Side-chain replacements in a nanobody against ORF86

The nanobody covers a patch of strands and adjoining loops on ORF86, a protein from Gammaproteobacteria, where acidic side chains lie alongside isoleucines and arginines. All structures and binding effects described here are computed predictions, not laboratory measurements.

The target sequence, possibly a single domain of the protein, is: MSSCRVFEGRRYEVIFGSDVQRNGVYLELSDRTDAVIEILAEVFFYDEVGKVVFNTYKEGIPFQLIHWLVESATKEGWPITWPEL

The starting nanobody is: QVQLQESGGGLVQAGGSLRLSCAASGHTSNIHLTGWFRQAPGKEREFVGAILLRHGEISYADSVKDRFTISRDNAKNTVYLEMNNLKPEDTAVYYCAASSKGKVKLDDQDDYDYWGQGTQVTVSS

In silico complex, binder last:
Amino acid sequence: MSSCRVFEGRRYEVIFGSDVQRNGVYLELSDRTDAVIEILAEVFFYDEVGKVVFNTYKEGIPFQLIHWLVESATKEGWPITWPEL
Amino acid sequence: QVQLQESGGGLVQAGGSLRLSCAASGHTSNIHLTGWFRQAPGKEREFVGAILLRHGEISYADSVKDRFTISRDNAKNTVYLEMNNLKPEDTAVYYCAASSKGKVKLDDQDDYDYWGQGTQVTVSS
């Protein structure tokens, strides 16, 4: 499933999917304004270990898009394992 | 590193069908795009079609639209090219290509950084 937002004249998508190779699920943020497709960032959940990582592929991503991506990941309700300090 | 292995090429009569496979191995988690290109004798290599793996978007060259179908099996790390109603002008070496780049145009061969060795498809009349 995907959702779209327009921000500063560009069209962005957040898509949800699964990745059998990494054994987990993800949300991926991309710029889909034109024929050149640019993948910006992802939140990936390794479901066997309960670990969530954030990967970026571009510098200077507007905060509003990162907030949207993280908010979308939070709504998934993934069980995150925190190490004790 | 990523390795790509094409299979399924061969000789087929005009009007027939073939299915090509592109199996990916190695560090494939960063592969975002898989494409098919072909090169006929005496011609430049040309775009056939591609799939944006995570998004699922598929694009085809106009010359093969409605005859060729791209699909995938994520469990096997394999992308397929189903070629139907084959014509003699489809005769070529078919290449599987993949990209780990974050910024790509699907029909631009320069945006693909991994290539298979190719598989011959020959369509006889």
């Amino acid at each position: 499933m995907s959702s779209c937002r327009v921000f500063e004249g560009r069209r962005y998508e957040v898509i949800f999917g699964s990745d059998v190779q990494r054994n987990g699920v993800y949300l991926e943020l991309s710029d889909r304004t034109d024929a050149v497709i640019e993948i910006l960032a992802e939140v990936f959940f390794y479901d066997e270990v309960g670990k969530v990582v954030f990967n970026t592929y571009k510098e200077g991503i507007p905060f509003q898009l990162i907030h949207w991506l993280v908010e979308s990941a939070t709504k998934e309700g993934w069980p995150i394992t925190w190490p004790e300090l | 590193q990523v390795q790509l292995q094409e299979s399924g090429g061969g000789l087929v009569q005009a009007g027939g069908s073939l299915r090509l496979s592109c199996a990916a191995s190695g560090h494939t988690s960063n592969i975002h795009l898989t494409g098919w290109f072909r090169q006929a004798p005496g011609k430049e290599r040309e775009f056939v079609g591609a799939i944006l793996l995570r998004h699922g978007e598929i694009s085809y060259a106009d010359s093969v639209k409605d005859r060729f179908t791209i699909s995938r099996d994520n469990a096997k790390n394999t992308v397929y090219l189903e070629m139907n109603n084959l014509k003699p002008e489809d005769t070529a070496v078919y290449y599987c290509a993949a990209s780990s780049k974050g910024k790509v145009k699907l029909d631009d061969q320069d945006d693909y950084d991994y290539w298979g060795q190719g598989t011959q498809v020959t369509v006889s009349s």

Numbering is sequential along each chain, not by an antibody scheme. Each step alters the binder and is compared with the working design, the best one so far.

Step 1 makes G102T in CDR3, where the glycine forms a backbone hydrogen bond with target I39. With G102T, the binder appears in the model to bind far more tightly. Threonine keeps that bond and packs against target Y57, probably filling space that glycine leaves empty. The replacement joins the working design.

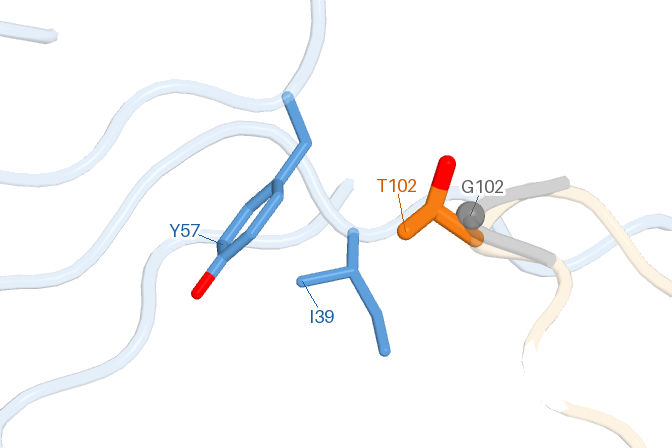
G102T beside target I39 and Y57, with the old side chain gray, the new one orange and target residues blue. Each close-up shows one of several predicted models, with close polar atoms joined by dashes; the text counts only contacts that most of the models share.

Step 2 makes R54Y in CDR2. The arginine forms salt bridges with target E28 and E42, rests on Y26 and lies near the like-charged R22. The variant is predicted to engage the target less tightly than the working design does. Tyrosine packs against target D19 and Y26, but this apparently cannot repay the lost salt bridges, so R54 stays.

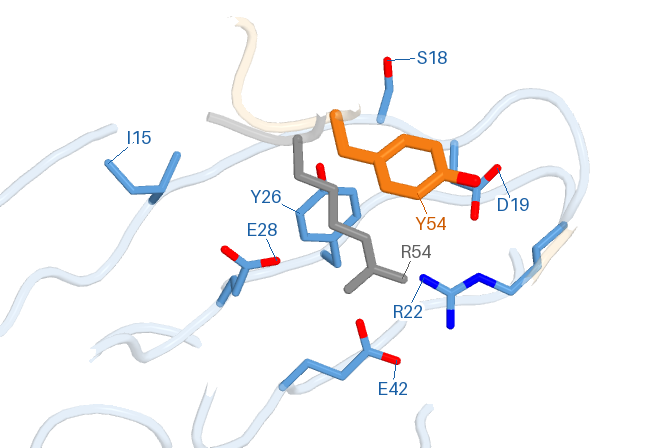
R54Y with target D19, Y26, E28 and E42.

Step 3 tries R54L+H55R, replacing the same arginine and a histidine that hydrogen-bonds to target E13 and R32 and touches I15. With both in place, predicted binding is much worse. Leucine contacts target D19 and Y26 without salt bridges, while the new arginine pairs with target E13 but approaches the positive R32. Either change could be costly, and neither is kept.

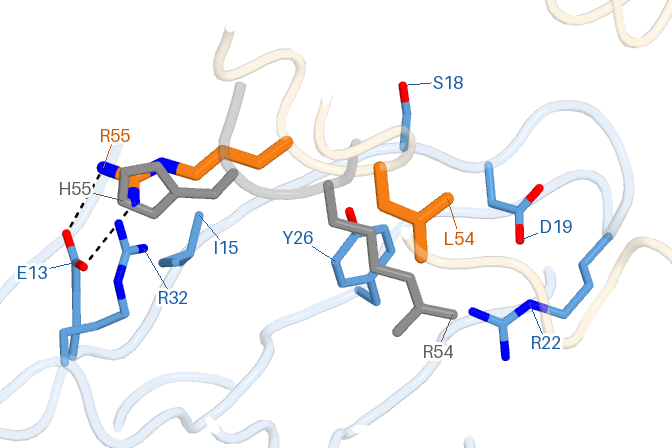
R54L+H55R with target E13, D19, Y26 and R32.

Step 4 introduces E57Y+V104I. Binder E57 forms a salt bridge with target R32, and V104 in CDR3 bonds backbone to backbone with target I37. With this pair, the modelled binder holds far less tightly. Isoleucine preserves the backbone bond, whereas tyrosine only grazes target R32. The broken charge pair is a plausible cause, though isoleucine may contribute, and both are dropped.

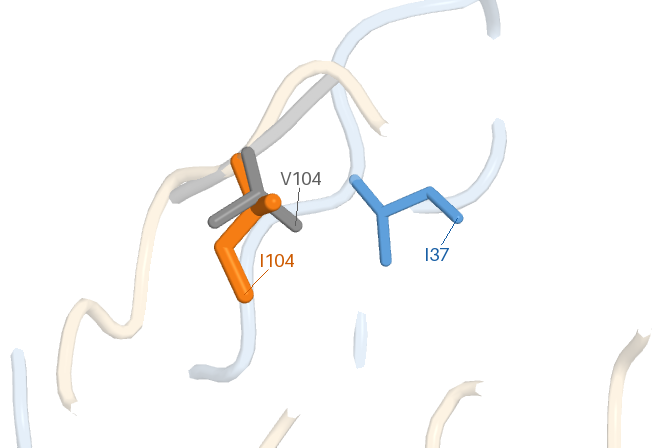
V104I beside target I37.

Step 5 combines H32M+R54W. Binder H32, in CDR1, lies against target I39, and R54 pairs with the two glutamates. The resulting binder is expected to engage the target less tightly than the working design. Methionine still meets target I39 and tryptophan meets Y26, but the salt bridges vanish, along with the bond from binder H55 to target E13. These polar losses may explain the decline, and the pair is discarded.

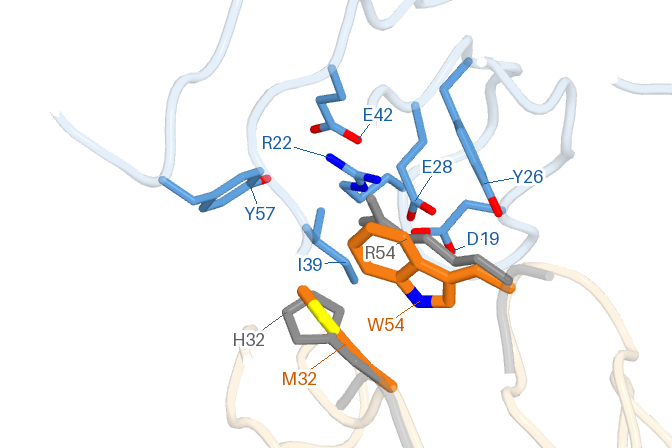
H32M+R54W with target Y26, E28, I39 and E42.

Step 6 makes L106I in CDR3, where leucine rests against target I37. With L106I in place, predicted binding is about the same. Isoleucine makes only marginal contact with I37, suggesting that this packing contributes little. The working design retains leucine.

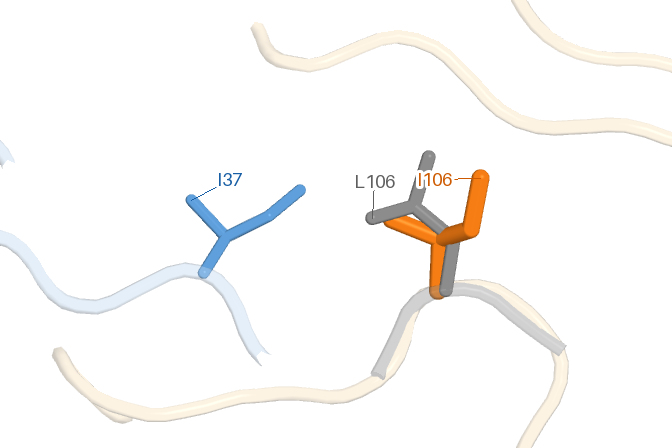
L106I beside target I37.

Step 7 tries H55Y+V104F, replacing the histidine that meets target E13, I15 and R32 and the valine bonded to the I37 backbone. With these replacements, the binder appears in the prediction to bind more tightly. Tyrosine packs on target I15 and hydrogen-bonds to S30, while phenylalanine keeps the backbone bond and covers I37 and I39. Binder T28 gains a backbone bond to target Q21, and binder L52 loses its packing against I37. Broader hydrophobic coverage may help, but the credit cannot be divided here. Both are carried forward.

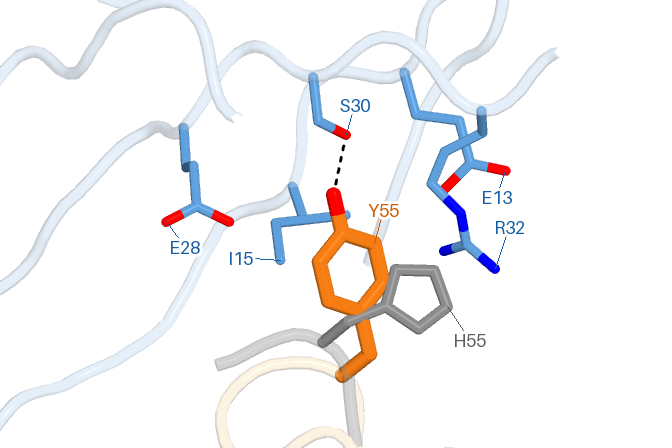
H55Y with target E13, I15, S30 and R32.

Step 8 makes F104Q, removing the ring that lies over target I37 and I39. This binder is predicted to engage the target far less tightly than the working design does. No reliable bound arrangement emerges, so there are no contacts to interpret, although a polar amide probably suits two isoleucines poorly. F104 stays.

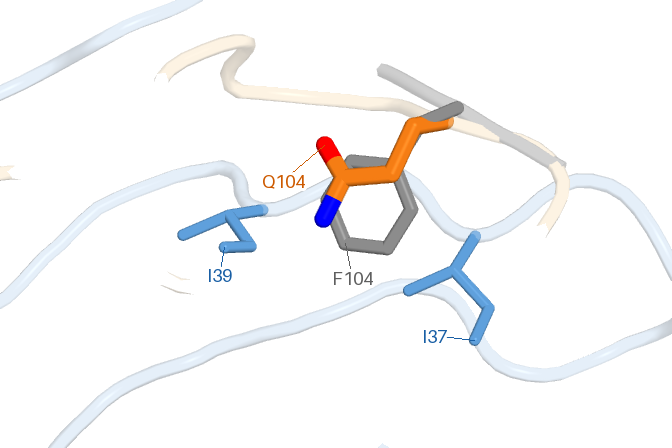
F104Q laid onto the earlier design's pose, beside target I37 and I39.

Step 9 introduces R54Y+Y55I, replacing the glutamate-paired arginine and the tyrosine that contacts target I15 and S30. With both in place, computed binding is much worse. Y54 again meets target D19 and Y26, I55 still touches I15, and binder N74 reaches target V20. Losing the salt bridges and the S30 hydrogen bond likely outweighs this packing, and neither replacement is adopted.

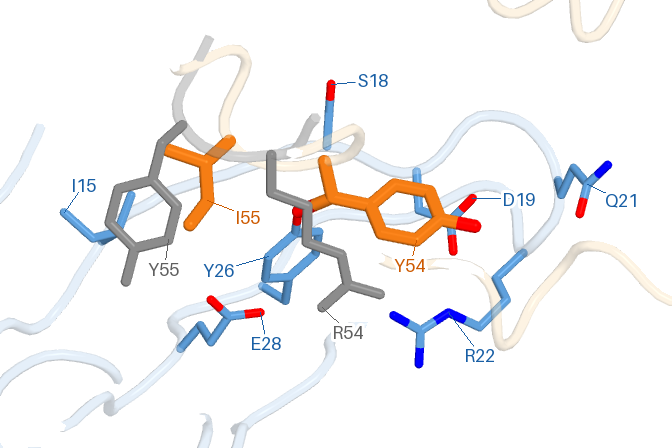
R54Y+Y55I with target I15, D19, Y26 and E28.

Step 10 combines Y55S+F104L, exchanging the rings that sit on target I15 and on I37 and I39. With this pair, the modelled binder holds far less tightly. Serine scarcely reaches target I15 or R32, leucine keeps only the backbone bond, and binder T28 loses its backbone bond to target Q21. Added packing by binder R54 and T102 apparently cannot offset the smaller side chains, so both rings remain.

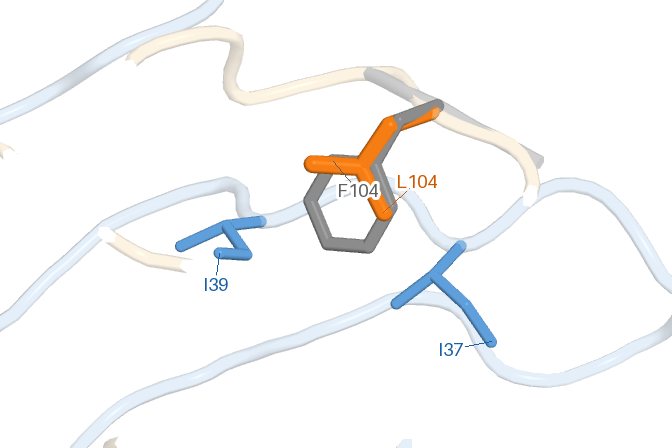
F104L beside target I37 and I39.

Step 11 makes F104I, again at the ring covering target I37 and I39. The binder bearing it is expected to engage the target far less tightly than the working design. The backbone bond survives, but the side-chain packing does not, although binder L52 now meets I37 and T102 meets I39. Hydrophobicity alone seems insufficient, and isoleucine is set aside.

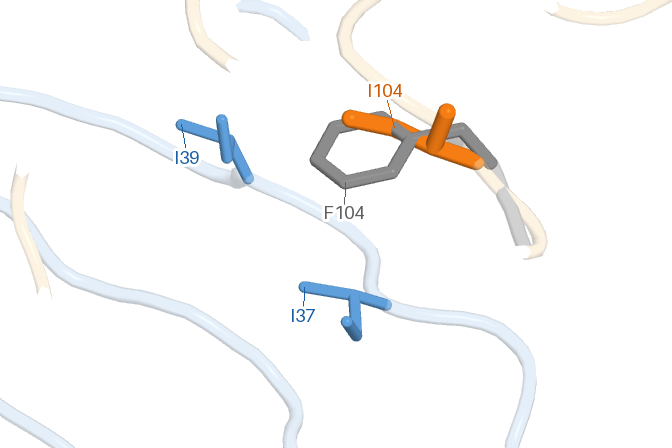
F104I beside target I37 and I39.

Step 12 tests F104L alone, at the same contact with the two isoleucines. With it in place, predicted binding is much worse. Leucine keeps the backbone bond and packs on target I37 but misses I39. Binder L52 also meets I37, and S29 gains hydrogen bonds to target D19 and Q21, so the contacts explain the size of the decline poorly. A broad, flat ring may simply fit better, and F104 is retained.

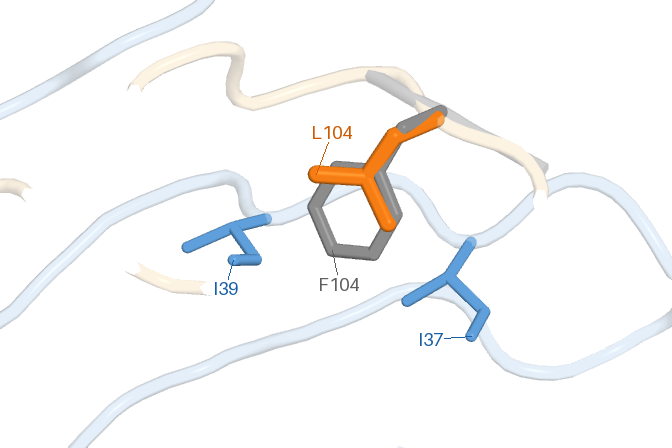
F104L beside target I37 and I39.

Step 13 tries H32L+F104Q, replacing two binder residues that both touch target I39. With these, the binder appears in the model to bind far less tightly and settles into no dependable position. F104Q does the same alone, so little can be inferred about L32. Neither is kept.

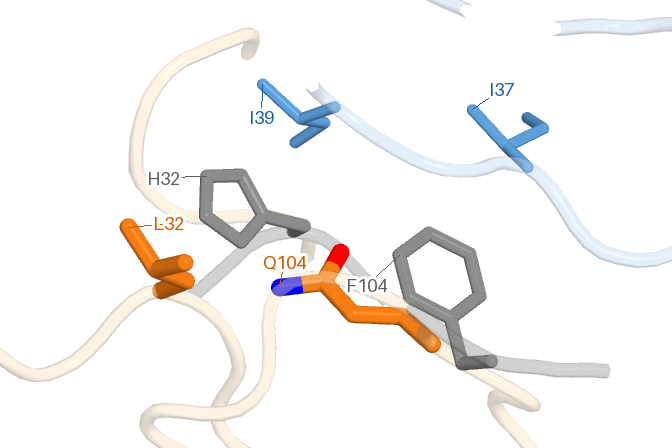
H32L+F104Q with target I37 and I39.

Step 14 makes F104T at the ring over target I37 and I39. The variant is predicted to engage the target far less tightly than the working design does. Its placement is too uncertain to assign contacts, but a small polar side chain presumably cannot replace the ring's coverage. The working design is unchanged.

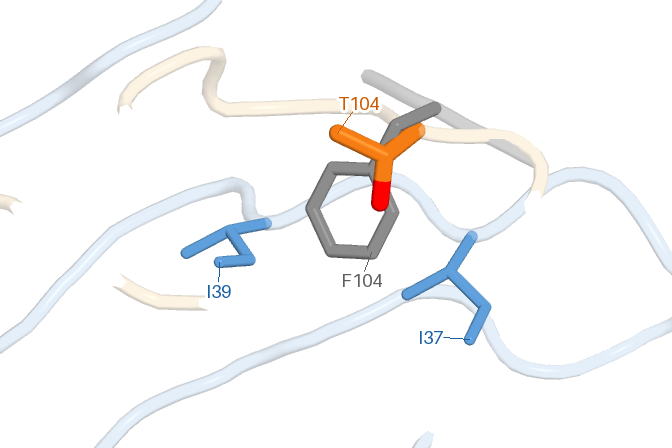
F104T laid onto the earlier design's pose, beside target I37 and I39.

Step 15 makes H32R, where the binder's histidine rests on target I39. With H32R in place, predicted binding is better. Arginine keeps that packing and adds a salt bridge with target E28, the likely source of the gain. Binder T102 now touches target I39 as F104 loses that contact, and K105 reaches target V36. H32R joins the working design.

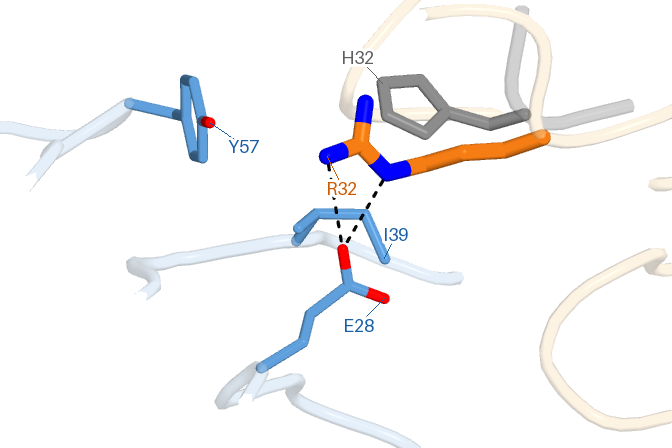
H32R with target E28, I39 and Y57.

Step 16 makes R54M, at the arginine paired with target E28 and E42. With R54M, the modelled binder holds far less tightly. Methionine is similarly long and flexible and still packs on target Y26, so the missing charge is the probable cause. R54 stays.

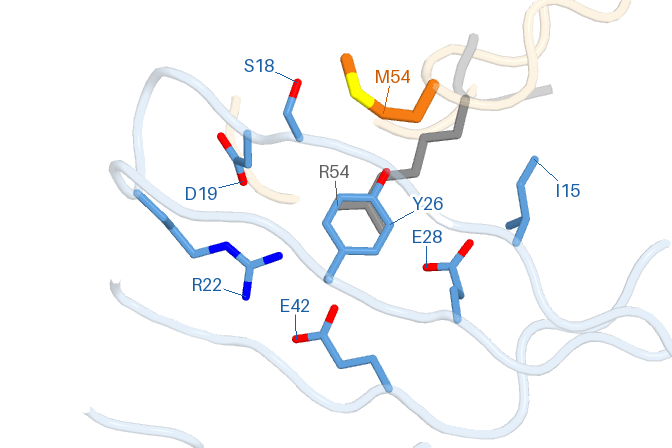
R54M with target R22, Y26, E28 and E42.

Step 17 introduces L52E+R54I in CDR2. L52 only brushes target R32 and I37, while R54 makes its salt bridges. This binder is expected to engage the target far less tightly than the working design, and no trustworthy complex is obtained. Removing a positive charge and adding a negative one near an acidic patch may be responsible, but the effects cannot be separated. Both are dropped.

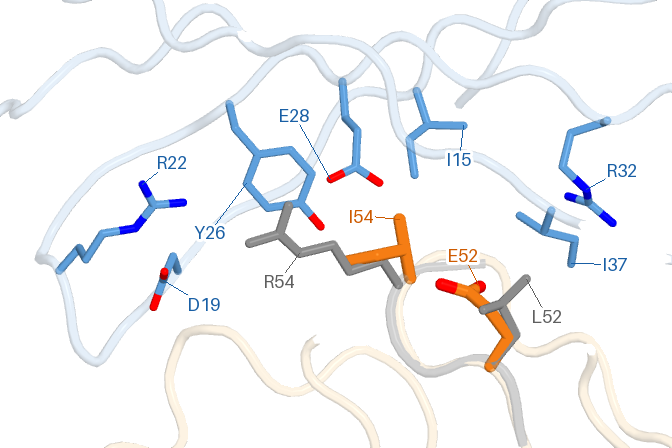
L52E+R54I laid onto the earlier design's pose, with target Y26, E28, R32 and I37.

The best design overall carries H32R+H55Y+G102T+V104F. It has a confidently modelled interface and is predicted to bind far better than the starting nanobody.

Its sequence is: QVQLQESGGGLVQAGGSLRLSCAASGHTSNIRLTGWFRQAPGKEREFVGAILLRYGEISYADSVKDRFTISRDNAKNTVYLEMNNLKPEDTAVYYCAASSKTKFKLDDQDDYDYWGQGTQVTVSS

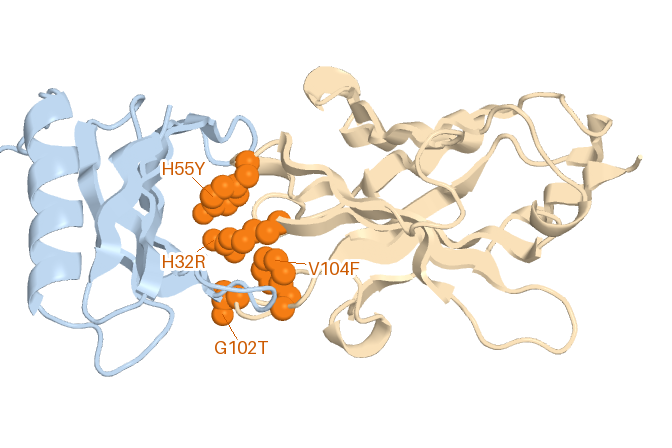
The final complex, with the target pale blue, the binder pale orange and side chains that differ from the start as orange spheres.

The predictions favor positive charge facing the target's acidic patch, with binder R54 pairing with E28 and E42 and binder R32 also reaching E28. They favor CDR3 backbone bonds to target I37 and I39, supported by threonine at 102 against target Y57 and phenylalanine at 104 over I37. Tyrosine at 55, packing on target I15 and bonding to S30, and glutamate at 57, paired with target R32, also appear worth keeping, although neither is tested alone. Position 106 tolerates leucine or isoleucine. The predictions argue against uncharged residues at 54, and against exchanging the ring at 104 for an aliphatic or polar side chain, even when its backbone bond survives.